# Swapping residues in a minibinder for an IS200/IS605 transposase

The target is an IS200/IS605 family transposase from Chitinophagaceae.

Target sequence: MSDTCIRAHFHMVYAVKYRAALIAPAWQGRLHQYSIGLIEEHGHDVLALNSMPDHLHVLLRYNINETIPHLMQHLKRDTSRWINAQGFVRGKFAWQVGYGGFVVEPFRIDTVVKYIRNQEEHHRKKTMRQEIKLLVEREGIPYDPRYGFQEPE

Starting minibinder: MKSIKLEIFRLSKNAFLVIAFASDDDDSSKRTYLGTFIFETDNNEDDLNFFLDAALDLLEEILEAEEKKQ

Structure prediction before any mutation:
């Protein structure tokens, strides 16, 4: 039964365990095609997908017949199993537990698509900015992007 | 001038909700919603910092793109 009209878009981010830089250019494209196939087999539409050596971004049009945690569990399980079966890495490939998700408003879709497609350029610029180090403390406190986590007053 | 403001809520041991706005520095009543993030992660500081950093990177891109249209 699919006569419900829901238009929800999610930008998902997930990373290689320990943020190891294991996704090599030689098989990156194969990973992208396999991941797209799995997500679409689950009934969602992939609008953009790209990866860096240590993490992956996807923008999908979400079908409400499946929860996001269920999708991510299966996507990670099946892709890691496939990567290991192909022998792409010397050891064992695994994803880090967890993911980040971002609800994308329809009028921002094009901006997010461009962001995902240009990941290498964004990381080059960010690496330059990271020469200005930020300290981040974890205590469930407000976060200001100019200063990081702030001490309570 | 506009700044990105984040409201971060811990939903459980391993889940966080982040609500983001652009706020006008001269008029705090002028706020633009930028997005909502949900992070599911181990209670590991490095993983939380990674997801927050990825979120901020995207939010800055969104804000820049929308300011160019004005």
């Amino acid at each position: 039964m699919s006569d419900t009209c829901i238009r929800a878009h999610f930008h998902m981010v997930y990373a290689v365990k320990y943020r190891a830089a294991l996704i090599a250019p030689a098989w990156q494209g194969r990973l992208h095609q396999y991941s797209i196939g799995l997500i679409e087999e689950h009934g969602h539409d992939v609008l953009a997908l790209n990866s860096m050596p240590d993490h992956l971004h996807v923008l999908l049009r979400y079908n409400i017949n499946e929860t996001i945690p269920h999708l991510m569990q299966h996507l990670k399980r099946d892709t890691s199993r496939w990567i290991n079966a192909q022998g792409f890495v010397r050891g064992k490939f695994a994803w880090q537990v967890g993911y980040g998700g971002f609800v994308v408003e329809p009028f921002r879709i094009d901006t997010v698509v461009k962001y995902i497609r240009n990941q290498e350029e964004h990381h080059r610029k960010k690496t330059m900015r990271q020469e200005i180090k930020l300290l981040v403390e974890r205590e469930g406190i407000p976060y200001d992007p100019r200063y990081g986590f702030q001490e309570p007053e | 001038m506009k700044s990105i403001k984040l409201e971060i809520f811990r939903l459980s041991k391993n889940a966080f909700l982040v609500i983001a706005f652009a706020s006008d520095d001269d008029d705090s009543s002028k706020r633009t919603y930028l997005g909502t993030f949900i992070f599911e992660t181990d209670n590991n500081e490095d993983d939380l910092n990674f997801f927050l950093d990825a979120a901020l990177d995207l939010l800055e891109e969104i804000l820049e793109a929308e300011e160019k249209k004005q």

All structures here are computed, and each swap's effect is inferred from those predictions rather than measured.

## Round 1: S3→N/L34→F/T36→Y

The binder's S3 grazes target R146, while L34 and T36 make backbone hydrogen bonds to target R108 and V103. Should I prioritize these swaps?

Prediction: No, binding falls. F34 and Y36 add packing, but binder Y33 loses target E105 and R108, perhaps displaced by the rings. The start remains the working design.

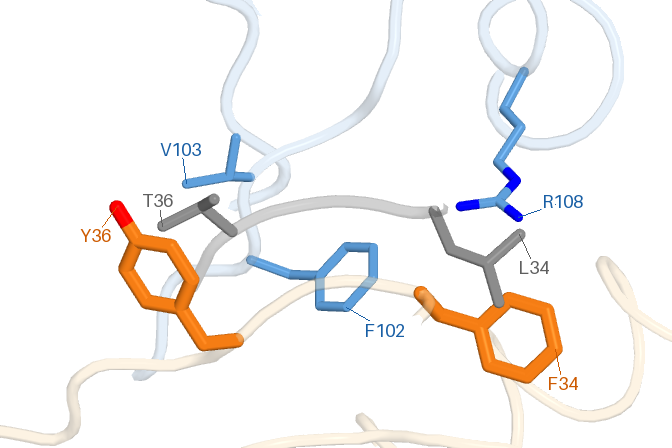
T36→Y/L34→F near V103 and R108, with old side chains gray, new ones orange and target residues blue. The close-ups each come from a single predicted structure, whose polar contacts are dashed; only those that persist from model to model count as bonds in the text.

## Round 2: L34→E/E61→G

Binder L34 bonds to target R108, and E61 rests against target Y115 and H122. Would this pair make binding worse or better?

Prediction: Worse. E34 gains a salt bridge to R108, but G61 has no lasting contact and may loosen the binder's helix.

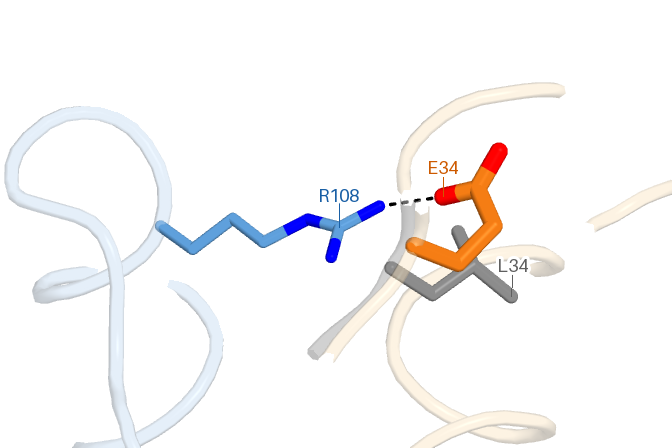
L34→E beside target R108.

## Round 3: L34→D/T36→V/E45→M

Binder L34 and T36 bond to target R108 and V103, while E45 brushes target V136 and E137. Would I regret ordering this?

Prediction: Probably; binding gets much worse. The binder shifts and loses the V103 bond. D34 pairs with R108 but sits near target E105, which may repel it.

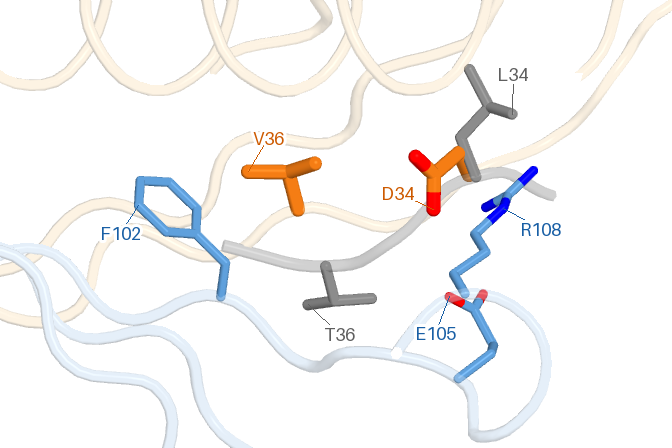
L34→D/T36→V with target F102, E105 and R108.

## Round 4: L58→F/E61→P

In the binder's helix, L58 contacts target H11, F102 and Y115, and E61 meets Y115 and H122. Does this pair deserve priority?

Prediction: No, binding falls sharply. No reliable placement emerges. Proline plausibly disrupts the helix, so F58 cannot be judged separately.

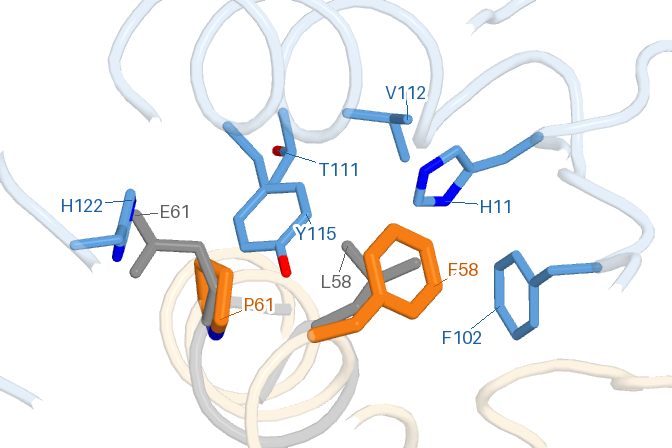
L58→F/E61→P overlaid on the earlier pose, near target H11, F102 and Y115.

## Round 5: F9→Y/D47→N

Binder F9 has no lasting target contact, and D47 hydrogen-bonds to target Q96. Would binding be worse or better?

Prediction: Better, and this becomes the working design. N47 touches Q96 without the hydrogen bond, and Y9 stays uninvolved. The contacts do not explain the gain.

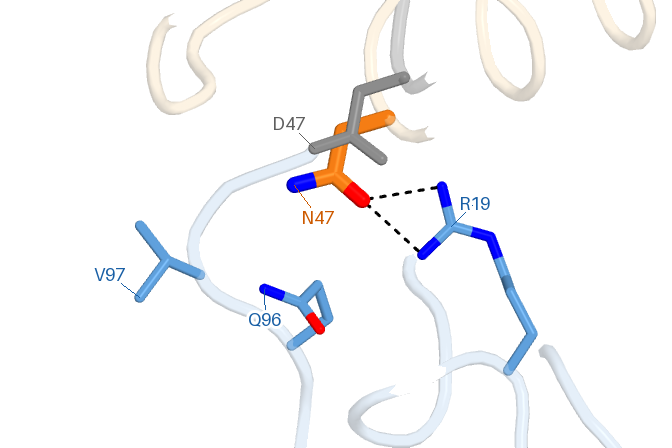
D47→N near target R19, Q96 and V97.

## Round 6: F16→I/D53→T/E66→K

Binder F16 lacks a steady target partner, while D53 and E66 form salt bridges with target K126 and R108. Is this an order I'd regret?

Prediction: Probably; binding gets far worse. Both bridges vanish, suggesting that acidic side chains suit these basic partners.

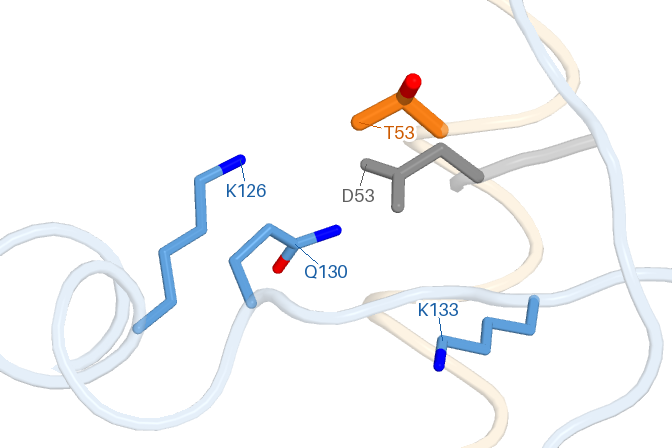
D53→T near target K126, Q130 and K133.

## Round 7: I62→K/A65→G

Binder I62 lies against target F102 and R108, and A65 skims target T111. Should I put these swaps first?

Prediction: No, binding drops steeply. The binder's position becomes uncertain. Lysine may be repelled by R108, and glycine may weaken the helix.

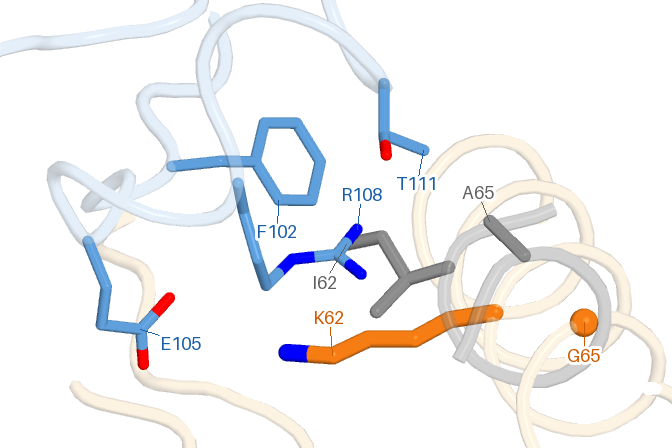
I62→K/A65→G with target F102, R108 and T111.

## Round 8: N47→S/F51→L/E61→W

Along the binder's helix, N47 touches target Q96, F51 covers target G98 through G100, and E61 meets target Y115. Would these swaps hurt or help?

Prediction: They help binding, and all three carry forward. S47 hydrogen-bonds to Q96, and L51 retains Y99. W61 bonds to the target's T111 backbone and spreads over K114, Y115 and H122, so its broad ring plausibly contributes.

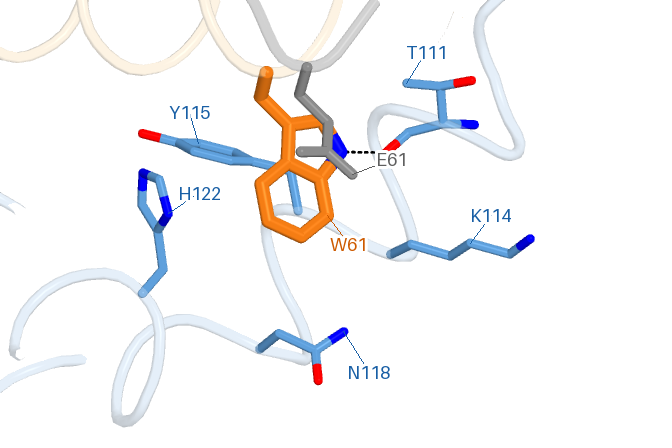
E61→W among target T111, K114, Y115 and H122.

## Round 9: F16→W/E40→A/D57→P/I62→Q

Binder F16 holds no target contact. E40 bonds to target Y99, D57 bonds to target Y115 and H122, and I62 touches target F102 and R108. Would I regret this combination?

Prediction: Probably; binding gets much worse. There is no dependable pose, possibly because proline breaks the helix and glutamine weakens nonpolar packing.

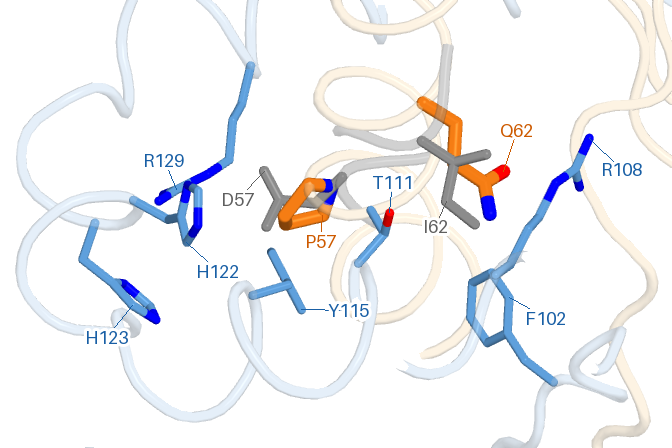
D57→P/I62→Q near target F102, R108, Y115 and H122.

## Round 10: L58→Q/I62→L

Binder L58 nestles against target H11, F102 and Y115, and I62 against F102 and R108. Should I prioritize this pair?

Prediction: No, binding falls a long way. The binder shifts, Q58 hydrogen-bonds to H11, and L62 trades F102 for target T111. One bond may not repay burying a polar amide.

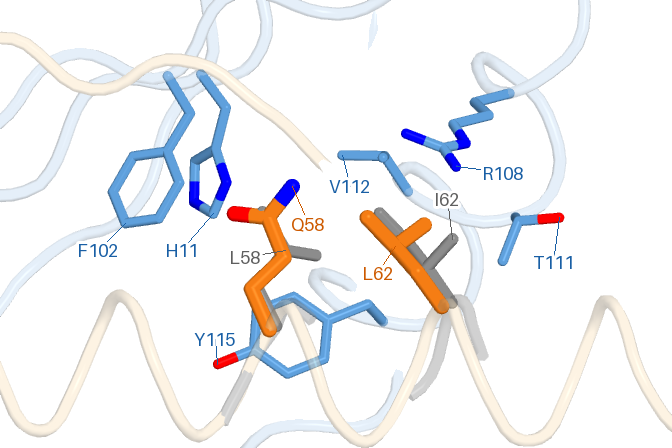
L58→Q/I62→L with target H11, F102, T111 and Y115.

## Round 11: E40→D/N49→Y/F50→Y/E60→M

Binder E40 pairs with target Y99, and F50 sits among target V13, Y14, A15, R19 and H55. N49 and E60 only graze the target. Would binding get worse or better?

Prediction: Worse. D40 retains Y99, while Y50 bonds to the target backbone at A15 and G98 but leaves V13 and H55. Accommodating its hydroxyl may explain why the binder shifts.

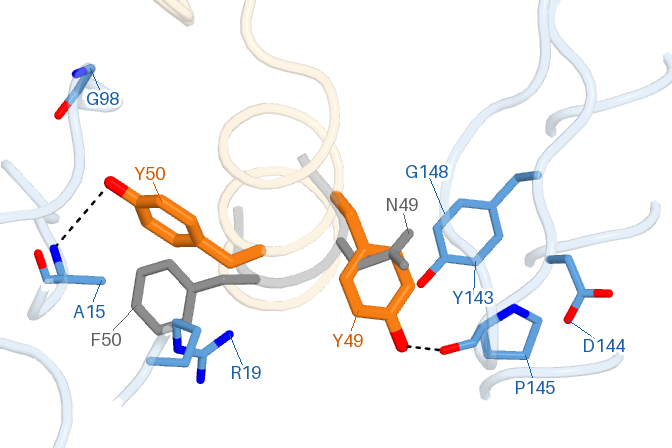
F50→Y/N49→Y near target A15, R19, G98 and Y143.

## Round 12: L34→Y/E40→F

Binder L34 and E40 make backbone hydrogen bonds to target R108 and Y99. Would I regret ordering these rings?

Prediction: Probably; binding gets far worse. Both bonds persist and F40 reaches target P69, while binder F39 loses target G100. These small changes leave the large drop unexplained.

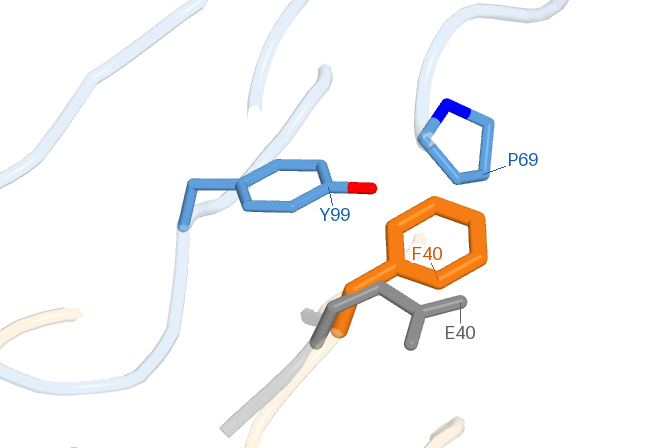
E40→F beside target P69 and Y99.

## Round 13: L34→M/F39→P/N49→M

Binder L34 bonds to target R108, F39 rests on target G100, and N49 brushes the target around Y143. Is this variant worth prioritizing?

Prediction: No, binding falls sharply. The binder finds no convincing position. Proline lacks a backbone NH and probably distorts the strand that pairs with the target.

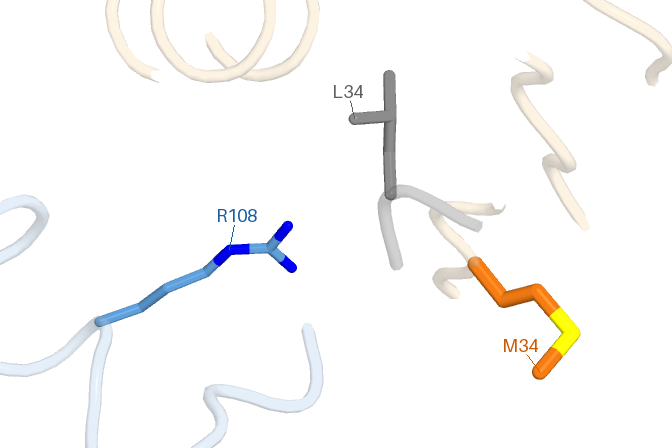
L34→M overlaid on the earlier pose, beside target R108.

## Round 14: D57→M/I62→V

Binder D57 hydrogen-bonds to target Y115 and H122, and I62 touches target F102 and R108. Would this pair bind worse or better?

Prediction: Much worse. M57 keeps the packing but loses those bonds, and the shorter V62 misses F102. Either loss could matter.

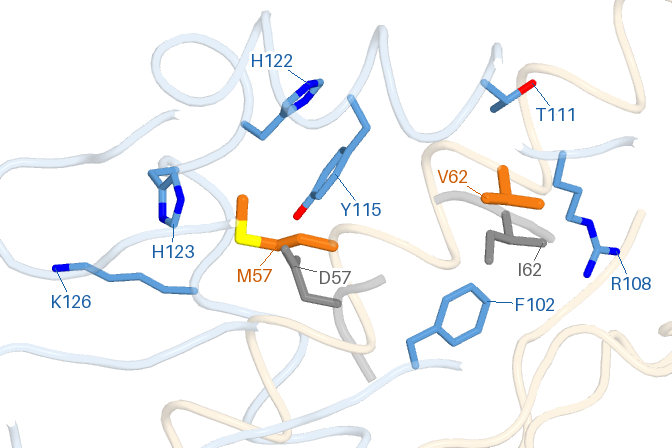
D57→M/I62→V with target F102, R108, Y115 and H122.

## Round 15: K5→V/F50→K

Binder K5 touches target L135, and F50 fills the target pocket around V13, A15 and R19. Is this something I'd regret making?

Prediction: Probably; binding weakens greatly. No trustworthy pose remains, likely because lysine brings positive charge into a partly nonpolar pocket beside R19.

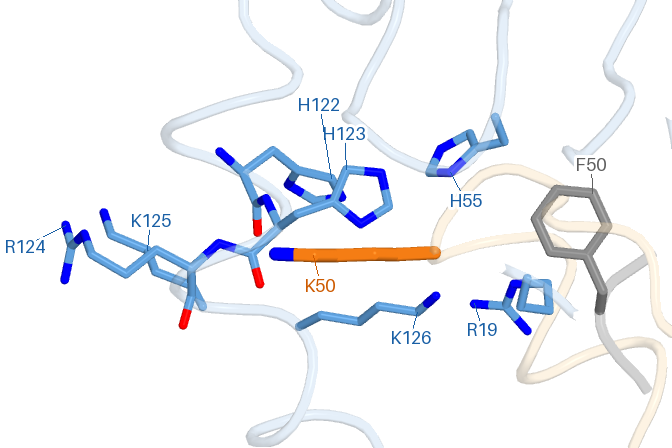
F50→K overlaid on the earlier pose, near target R19 and H55.

## Round 16: D42→E/L48→K/F50→M

Binder D42, in a loop, touches target V97, L48 has no steady target partner, and F50 occupies the same pocket. Should this move up my list?

Prediction: No, binding drops steeply. E42 retains V97, but M50 keeps only target A15 and R19, suggesting that a flexible chain fills the pocket less well than a ring.

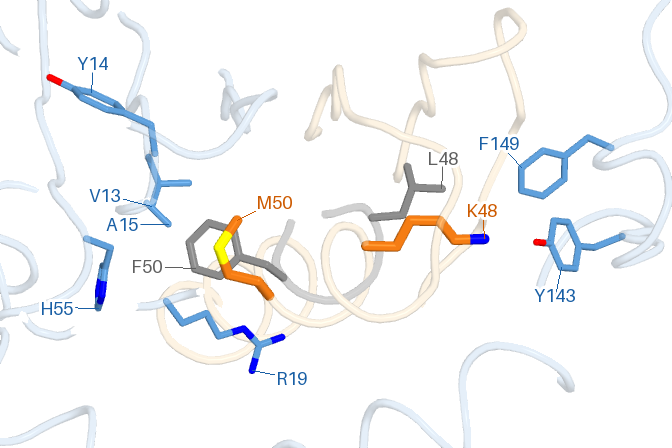
F50→M/L48→K near target V13, A15, R19 and H55.

## Round 17: Y33→H/T41→V/W61→E/I62→L

Binder Y33 grazes target E105 and R108, and T41 bonds to target V97. W61 spans target T111, K114, Y115 and H122, while I62 meets target F102 and R108. Is binding worse or better afterward?

Prediction: Far worse. The binder shifts, V41 loses the bond, and E61 keeps only Y115. L62 adds T111, apparently too little compensation.

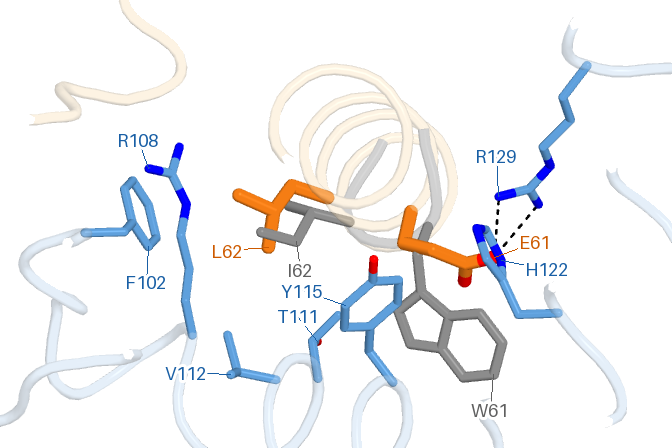
W61→E/I62→L with target F102, R108, T111 and Y115.

## Round 18: E40→V/L56→Y

Binder E40 pairs backbones with target Y99, and L56 touches target L134. Would I regret this order?

Prediction: No, binding improves, and both swaps join the working design. The pose shifts, V40 retains Y99, and Y56 has no lasting contact. Valine's preference for strands may help, though the contacts offer no clear reason.

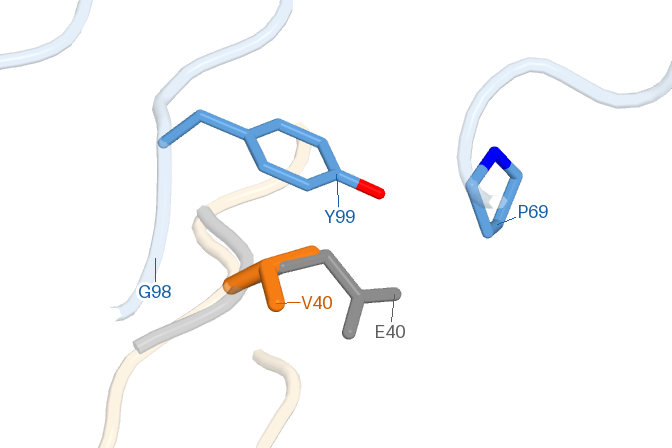
E40→V near target P69, G98 and Y99.

## Round 19: F37→A/A54→I/L58→Y/E66→D

Binder F37 touches target F102, A54 touches target V13, L58 meets target H11, F102 and Y115, and E66 bridges to target R108. Should I prioritize this set?

Prediction: Yes, binding rises, and all four are kept. I54 adds target H55 and H57, and Y58 adds target V112, while A37 and D66 retain their partners. Fuller packing along the helix is a plausible cause.

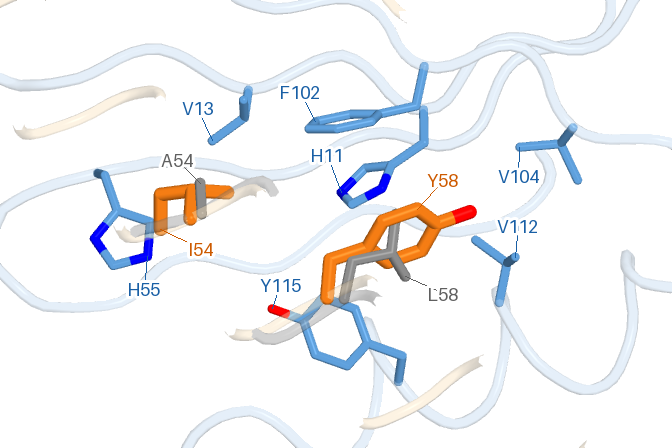
L58→Y/A54→I among target H11, V13, H55, F102 and V112.

## The resulting design

The best design overall comes from round 19 and also builds on rounds 5, 8 and 18. It has a confidently modelled interface and is predicted to bind far better than the start.

Final sequence: MKSIKLEIYRLSKNAFLVIAFASDDDDSSKRTYLGTAIFVTDNNEDSLNFLLDIAYDYLEWILEADEKKQ

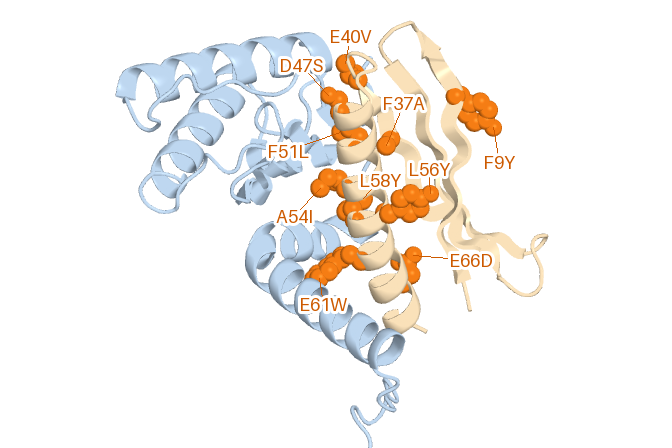
The whole final complex, with the target pale blue, the binder pale orange and side chains that differ from the start as orange spheres.

## What does this target want from a binder?

The predictions favor a binder strand whose backbone at 36, 38 and 40 pairs with target V103, G101 and Y99, with valine suiting position 40. On the binder's helix they favor phenylalanine at 50 and isoleucine at 54 near target V13 and H55, tyrosine at 58 and tryptophan at 61 around target Y115, and isoleucine at 62. Polar contacts complete the interface: binder S47 with target Q96, D57 with target Y115, H122 and K126, and an acid at 66 with target R108.

They disfavor proline in the pairing strand or helix, lysine at binder 50 or 62, glutamine at 58, and removing the acids that face target K126 and R108. Every variant replacing binder L34, F50 or I62 is predicted to bind worse, even with conservative swaps. Because swaps always come in groups, each single-position preference remains an inference.